Student: The site features a phenylalanine on a target helix, amid charged side chains. What fits around it? The target is an acyl-CoA N-acyltransferase from Dothideomycetes: MASEYTLCEASPADAKAIASLFSLSWTSPFTRLQFSDVDPPTLAADMAPRIEQHMVKPNIRFIVMRDHETQEVIAVAQWSFPSEEDPEQRKETAEEKAERDKFNDEVYRNKLPEKSNKDLIMEFTVGLRTLRKGVLKGRKHYLLENLATHPDHRGKGLASRLIEWVFPKADEDDVVVYLDTASDNNAMRLYKRLGFEEKGSQTIEDLSKYGGEGSETHVALIRYPKSQS

The starting minibinder has 83 residues: PNVEKIYEDYTLEELLEAAENGDKAALRALFRKQRKFVRENAGDDEELYRELVKAIVDWFDEQGQTEVLYAILEANGFNVSLF

Predicted complex (target, then binder):
Amino acid sequence: MASEYTLCEASPADAKAIASLFSLSWTSPFTRLQFSDVDPPTLAADMAPRIEQHMVKPNIRFIVMRDHETQEVIAVAQWSFPSEEDPEQRKETAEEKAERDKFNDEVYRNKLPEKSNKDLIMEFTVGLRTLRKGVLKGRKHYLLENLATHPDHRGKGLASRLIEWVFPKADEDDVVVYLDTASDNNAMRLYKRLGFEEKGSQTIEDLSKYGGEGSETHVALIRYPKSQS
Amino acid sequence: PNVEKIYEDYTLEELLEAAENGDKAALRALFRKQRKFVRENAGDDEELYRELVKAIVDWFDEQGQTEVLYAILEANGFNVSLF
């Protein structure tokens, strides 16, 4: 089973395949509410240039699983490595940081897919950023940004291999690993088995104002390096 | 040295060229000029603020400079997601 798949770093040639995996794998009601009027091929086409651009950044790594025989990408983890805050931005006052965040959020909102639920996406994005900052409190960290496994290849331990890939690095660097996920995500058991601990949450209380139902809770999870555990 | 002061005298076109070459100081200066423009013209008018930011984004898109816009966001500390 392990020999059926090869773990390696992605190259720019993989960007479209990775975008396809994300668009096919993100099927939860909450994800559909964010992008319900954007079909998967269109979503993948919009994502692929962003993925290519991220691949050339030194602190962003895409780790993939390839089917050994076909070499097709069938699972992916997007990792952000610890980076230093820009010295200029570290000197900003709270007011200056808030002004920069407001401008950046508005620019980002204007780049969201035309048929996406922009108000929901922005509340979610800002909420997760606030959750992460509150839990991490300025600590250096490895961040799992995105994780996807092709539906036909789930249940084979691929996600755990992609996640565990970072652990020796985090242990050597003596830094935490952070992720957040839906509180009802089936992968929650996997993350806890891998040593992640729940450290906070944020909830969008009423999805009906966005055309959905009920509420949505995301939880922040941290894995401590061996020296701190 | 104050790198931001150095770039204050650059035209928008000169800043875009430097930004396309990955100059982080130029990227920050470009966005600082845009933020200042929006702040000075919108004041406390939130609707006008949003209109001005949209106009800026539309301009970059119309010029085929979408990638520069994302690079600017990242150089200013915004963690650009896949959208």

Tutor: Its helices flank that ring, the target's Phe103, while its tail reaches a hydrophobic pocket. All structures and binding effects here are computed, not measured.

Student: What do the binder changes Y49Q, Y70P, A71L and F78I do?

Tutor: Predicted affinity decreases. Gln49 hydrogen-bonds to target Lys102 but loses tyrosine's contacts with Phe103 and Glu106. Pro70 abandons target Arg50 and Lys111 and may strain helix 4. Ile78 loses the tail's hold around target Tyr108, and position 71 stays outside the interface. Any of these could contribute.

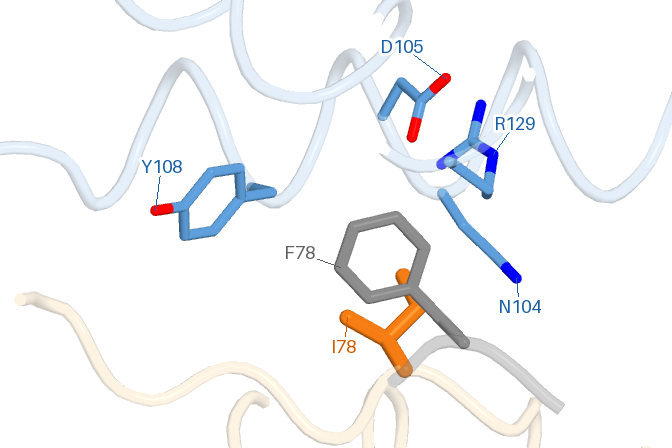
F78I near target Asn104 and Tyr108, with the old side chain gray, the new orange and the target blue. Here and below, any dashes link polar atoms that lie close in one sampled model; the text counts only contacts that most of the models share.

Student: What about E4L and R28K?

Tutor: Predicted binding is far weaker, with no reliable pose. Glu4 sat near the like-charged target Glu88, and Arg28, in helix 2, paired with target Asp86. Lysine may reach less well, but that is a guess.

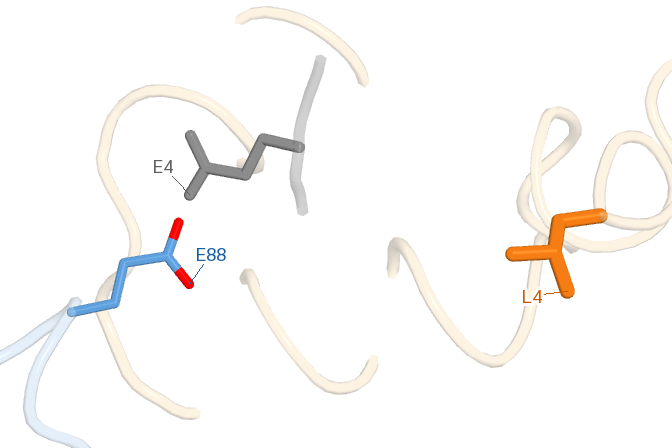
E4L overlaid on the earlier pose, near target Glu88.

Student: And F31H with E67T?

Tutor: This is predicted to boost binding and becomes the baseline. In helix 2, His31 gives up target Val107 but stays against Phe103, meets Arg100 and hydrogen-bonds to Asn104. A polar ring plausibly suits those mixed surroundings. The shorter Thr67, in helix 4, loses a salt bridge to target Arg50.

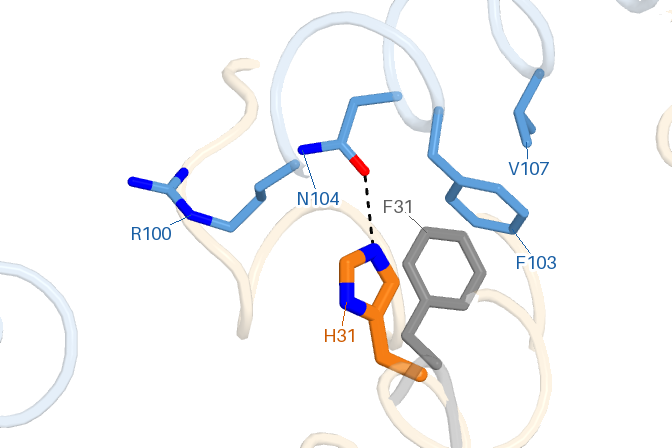
F31H among target Arg100, Phe103, Asn104 and Val107.

Student: Suppose we add R50Y and L82F?

Tutor: Predicted affinity is about unchanged, so the baseline stays. Tyr50, in helix 3, rests against target Glu106 as arginine did. In the tail, Phe82 trades target Phe22 for Arg50 and Gln78, apparently sitting toward the pocket's polar edge.

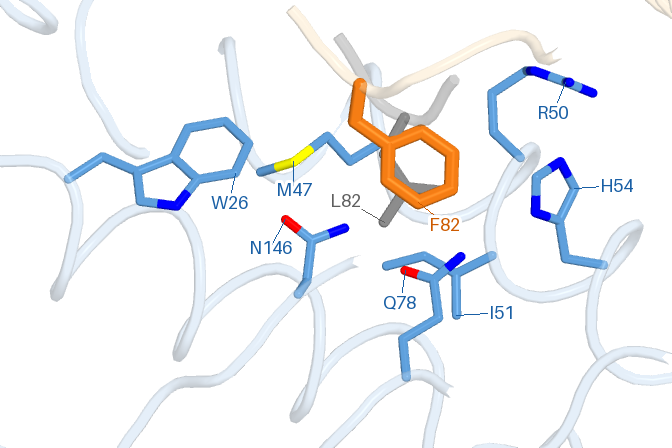
L82F beside target Met47, Arg50, Ile51 and Gln78.

Student: How about E4Q, Y49F, F78I and L82F?

Tutor: They score far below the baseline. Without a hydroxyl, Phe49 loses the hydrogen bond to target Phe103's backbone. Ile78 loses target Tyr108, and Phe82 leaves the pocket to lie against that tyrosine. Gln4 only grazes target Glu88. The tail seems to come unseated.

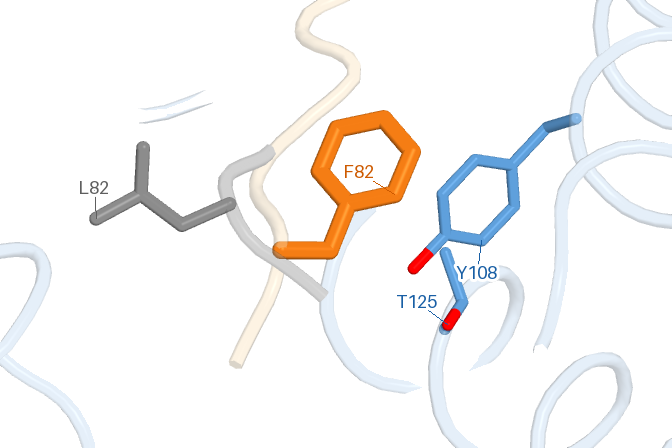
L82F near target Tyr108 and Thr125, with the old binder overlaid on the new pose.

Student: What happens with H31I and K54L?

Tutor: The pair is predicted to bind worse. Ile31 cannot hydrogen-bond to target Asn104 and scarcely reaches Phe103. Leu54, in helix 3, keeps lysine's contact with target Asn110, so position 31 is the likelier cause.

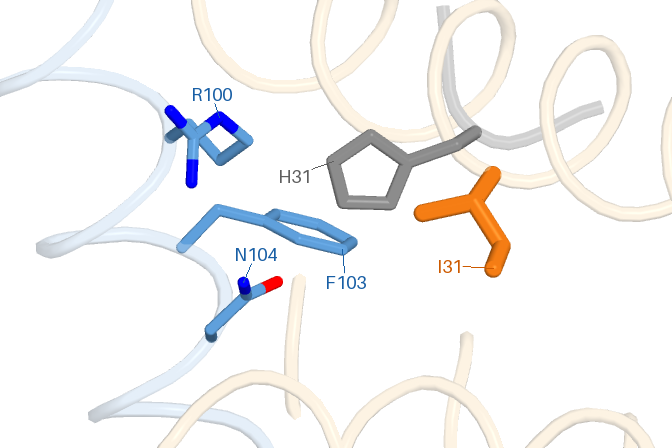
H31I beside target Arg100, Phe103 and Asn104.

Student: And Y49E with F78I?

Tutor: Predicted affinity decreases sharply. Glu49 forms a salt bridge with target Lys102, but binder Glu46 loses its own, and tyrosine's contacts with target Phe103 and Glu106 vanish. Ile78 again misses target Tyr108. Both aromatic rings probably cover surface that their replacements cannot.

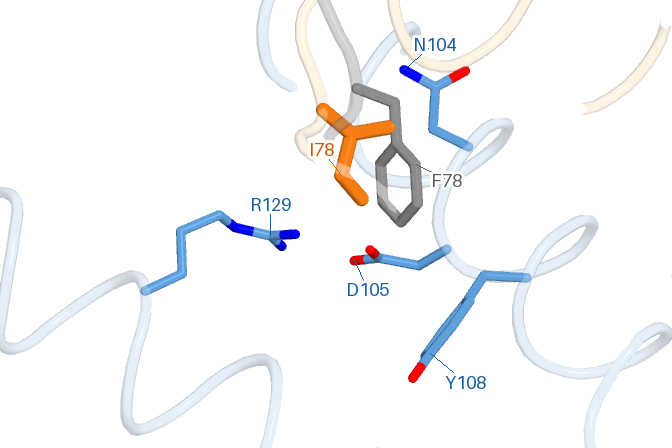
F78I near target Asn104 and Tyr108.

Student: What of R35K and N76Q?

Tutor: They score level with the baseline and are not kept. Lys35, in helix 2, retains target Phe103 but loses Arg100 and the Glu99 salt bridge. In the loop, Gln76 moves its backbone hydrogen bonding from target Arg100 and Asn104 to Gln89. Those particular links seem dispensable.

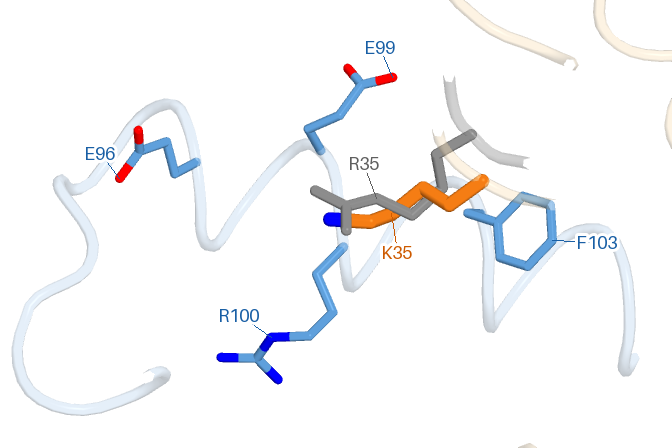
R35K near target Glu99, Arg100 and Phe103.

Student: How do V80P and L82F fare?

Tutor: Predicted binding is stronger, giving a new baseline. Pro80 leans on target Tyr108 and adds a backbone hydrogen bond to target Arg50. Phe82 now lies among target Phe22, Trp26, Met47, Ile51 and Asn146. Since L82F brought no gain in earlier combinations, proline may be shaping the tail to fit.

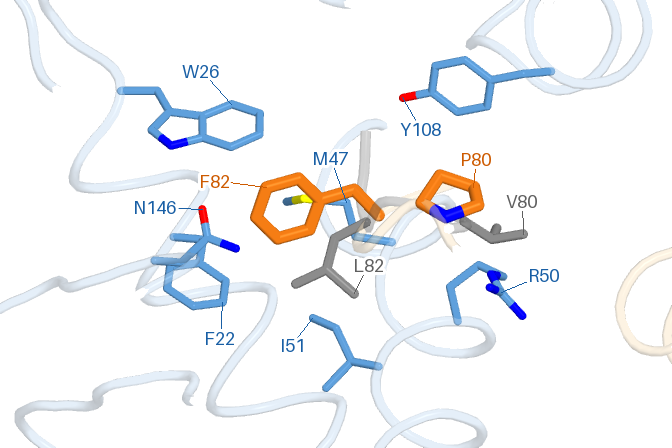
V80P and L82F among target Phe22, Trp26, Met47, Arg50 and Tyr108.

Student: What about V53N and N76D?

Tutor: They are predicted to diminish binding greatly. Val53, in helix 3, nestled against target Phe103, Glu106 and Val107. Asn53 gains hydrogen bonds there and to Asn110, but these may not repay burying a polar group. Asp76 shifts a backbone hydrogen bond from target Asn104 to Gln89 and could share the blame.

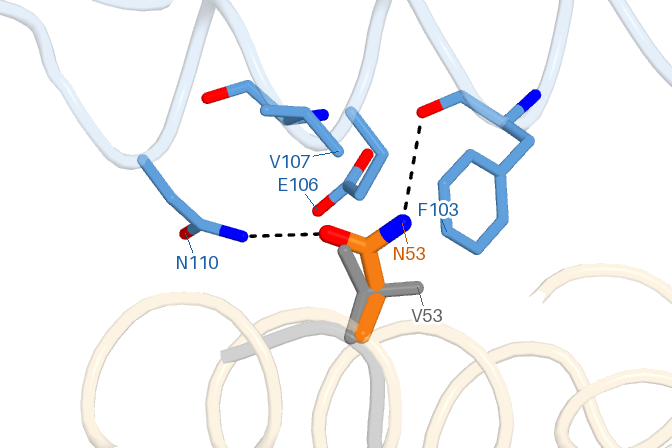
V53N beside target Phe103, Glu106, Val107 and Asn110.

Student: And E4Y with T66D?

Tutor: This design scores far below the baseline. Tyr4 loses touch with target Glu88, removing a like-charge pairing, and Asp66, in helix 4, gains a salt bridge to target Lys111. Both sound helpful, yet the pose shifts and salt bridges to target Glu99 and Arg50 break. The local contacts don't explain why.

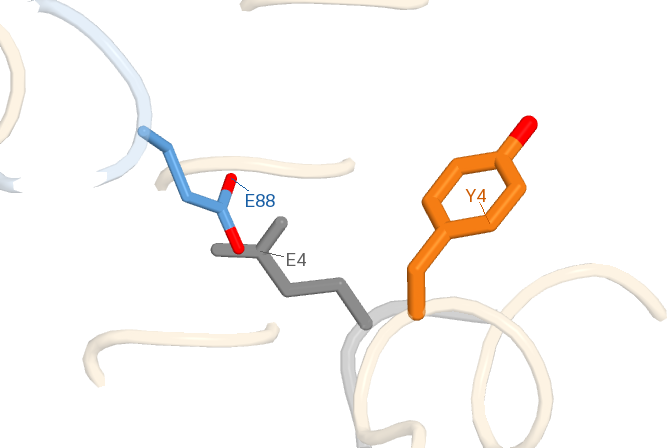
E4Y near target Glu88.

Student: What do A25D, E51Q, T67E and F82L give?

Tutor: Predicted affinity increases, and all are carried forward. Glu67 restores the salt bridge to target Arg50, while Leu82 keeps phenylalanine's hydrophobic partners. Positions 25 and 51 have no lasting target contact before or after. The salt bridge is a plausible contributor, though this round doesn't isolate it.

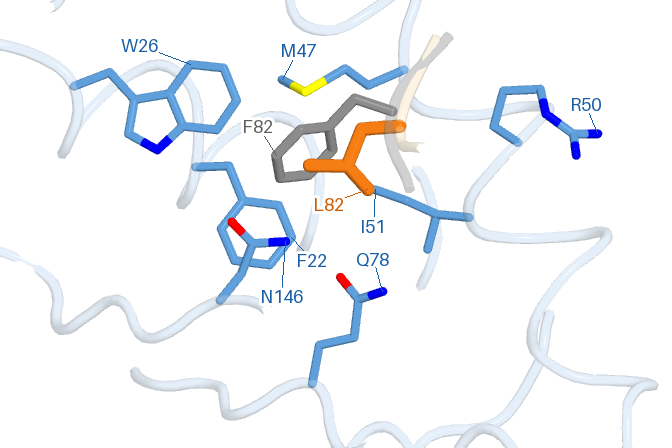
F82L among target Phe22, Trp26, Met47 and Ile51.

Student: Suppose we make K54I and L82E?

Tutor: Predicted binding is much weaker. Glu82 loses all of leucine's pocket contacts, probably because burying a charge there is costly. Ile54 only brushes target Asn110, where lysine lay against it.

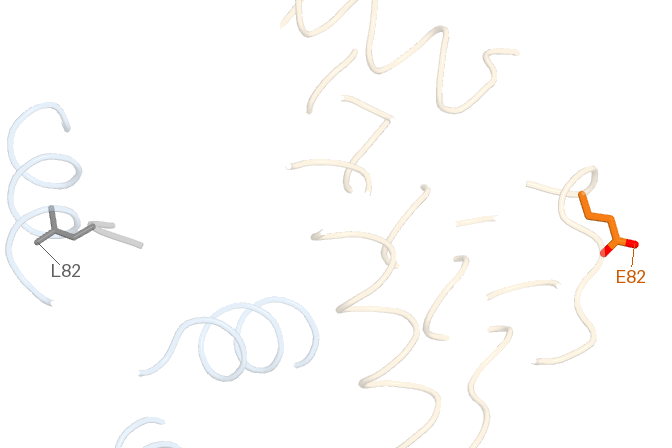
L82E, with the old binder overlaid on the new pose and no target residue close enough to draw.

Student: How about Y49R, R50E, P80I and S81F?

Tutor: Together they are predicted to bind far worse. Arg49 pairs with target Glu106 but crowds the positive Lys102 and loses the bond to Phe103's backbone. Glu50 forfeits its predecessor's salt bridge to Glu106. Ile80 and Phe81 move from target Ile60 and Tyr108 to target Arg50 and His54, suggesting a displaced tail.

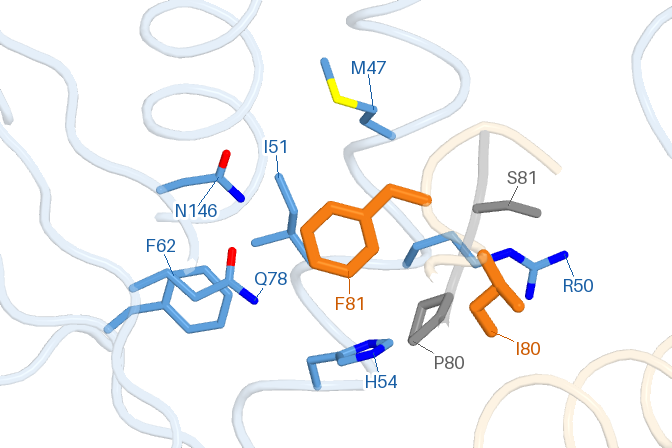
P80I and S81F near target Arg50, Ile51 and His54, with the old binder overlaid on the new pose.

Student: And R35A with Y70A?

Tutor: Predicted affinity decreases steeply, and the pose shifts. Ala35 keeps target Phe103 but loses Glu99, while Ala70 reaches neither target Arg50 nor Lys111. Losing the Glu99 bridge was tolerated with Lys35, so lost bulk, perhaps especially tyrosine's, is the likelier cause.

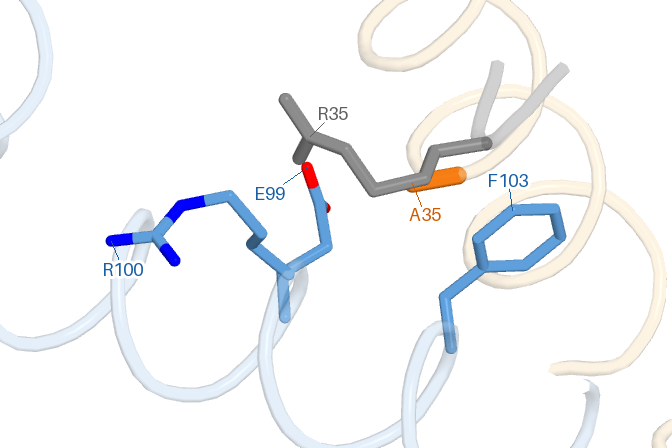
R35A near target Glu99, Arg100 and Phe103.

Student: What about Y49E, V53I, K54R and F83H?

Tutor: They are predicted to diminish binding severely. Ile53 and Arg54 keep the old partners, but Glu49 again holds only target Lys102. At the binder's end, His83 retains target Trp26 and Phe35 and gains a backbone hydrogen bond to Tyr108, yet loses Leu43, Asp46, Met47, Leu112 and Pro113. Histidine is probably too polar here.

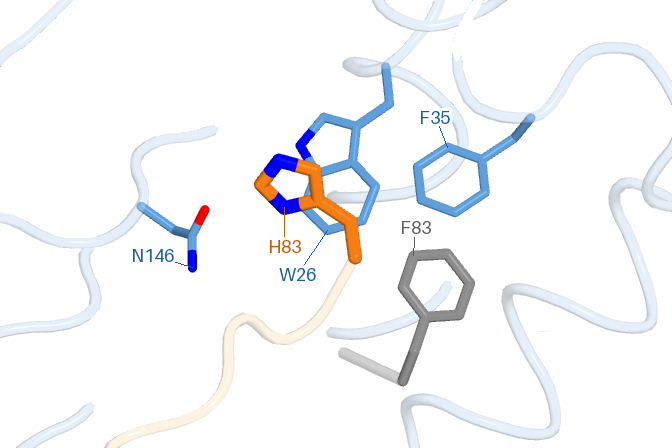
F83H near target Trp26 and Phe35, with the old binder overlaid on the new pose.

Student: And A75V with F83L?

Tutor: The pair scores below the baseline. Val75, in helix 4, keeps the backbone hydrogen bond to target Gln89. Leu83 stays in the pocket but no longer reaches target Leu112 and Pro113, suggesting that size matters as well as hydrophobicity.

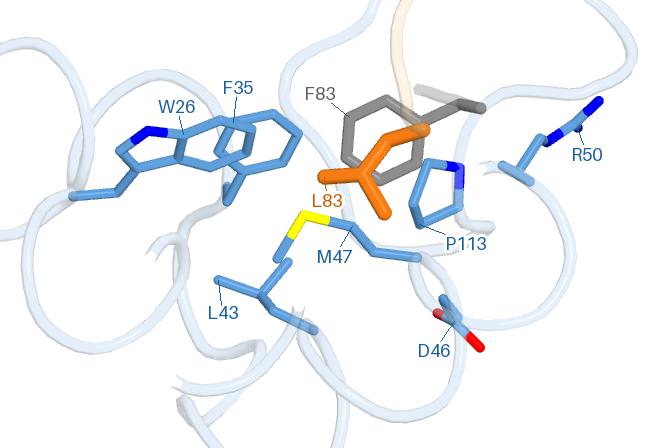
F83L among target Trp26, Phe35, Leu43, Met47 and Pro113.

Student: Which design is best overall?

Tutor: The baseline from round 12, with a confidently modelled interface and far stronger predicted binding than the start. Its net changes are A25D, F31H, E51Q and V80P: PNVEKIYEDYTLEELLEAAENGDKDALRALHRKQRKFVRENAGDDEELYRQLVKAIVDWFDEQGQTEVLYAILEANGFNPSLF

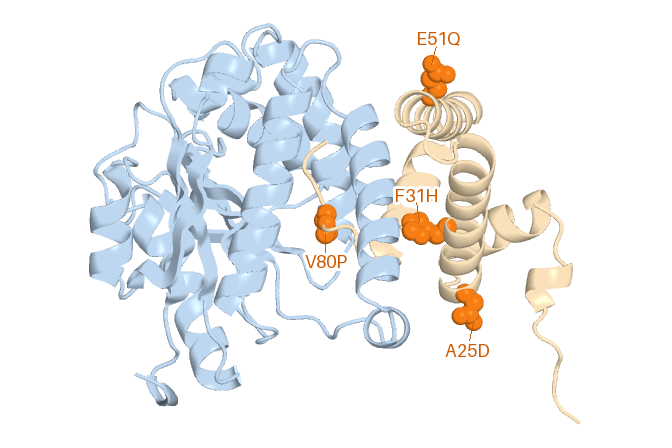
The final complex, target pale blue and binder pale orange, with side chains that differ from the start as orange spheres.

Student: So what does this target want?

Tutor: Around its Phe103 helix, the predictions favor binder His31 and Tyr49, rings that also hydrogen-bond, with a small hydrophobic residue at 53 and aromatic bulk at 70 and 78. In the tail they favor Pro80, leucine or phenylalanine at 82, and phenylalanine at 83. At the edges, they support keeping Arg28 and Glu67 opposite the target's Asp86 and Arg50.

They disfavor polar residues in the pocket, smaller replacements for the aromatic anchors, and trading broad contact for a salt bridge. Since changes always came in groups, each preference is an inference.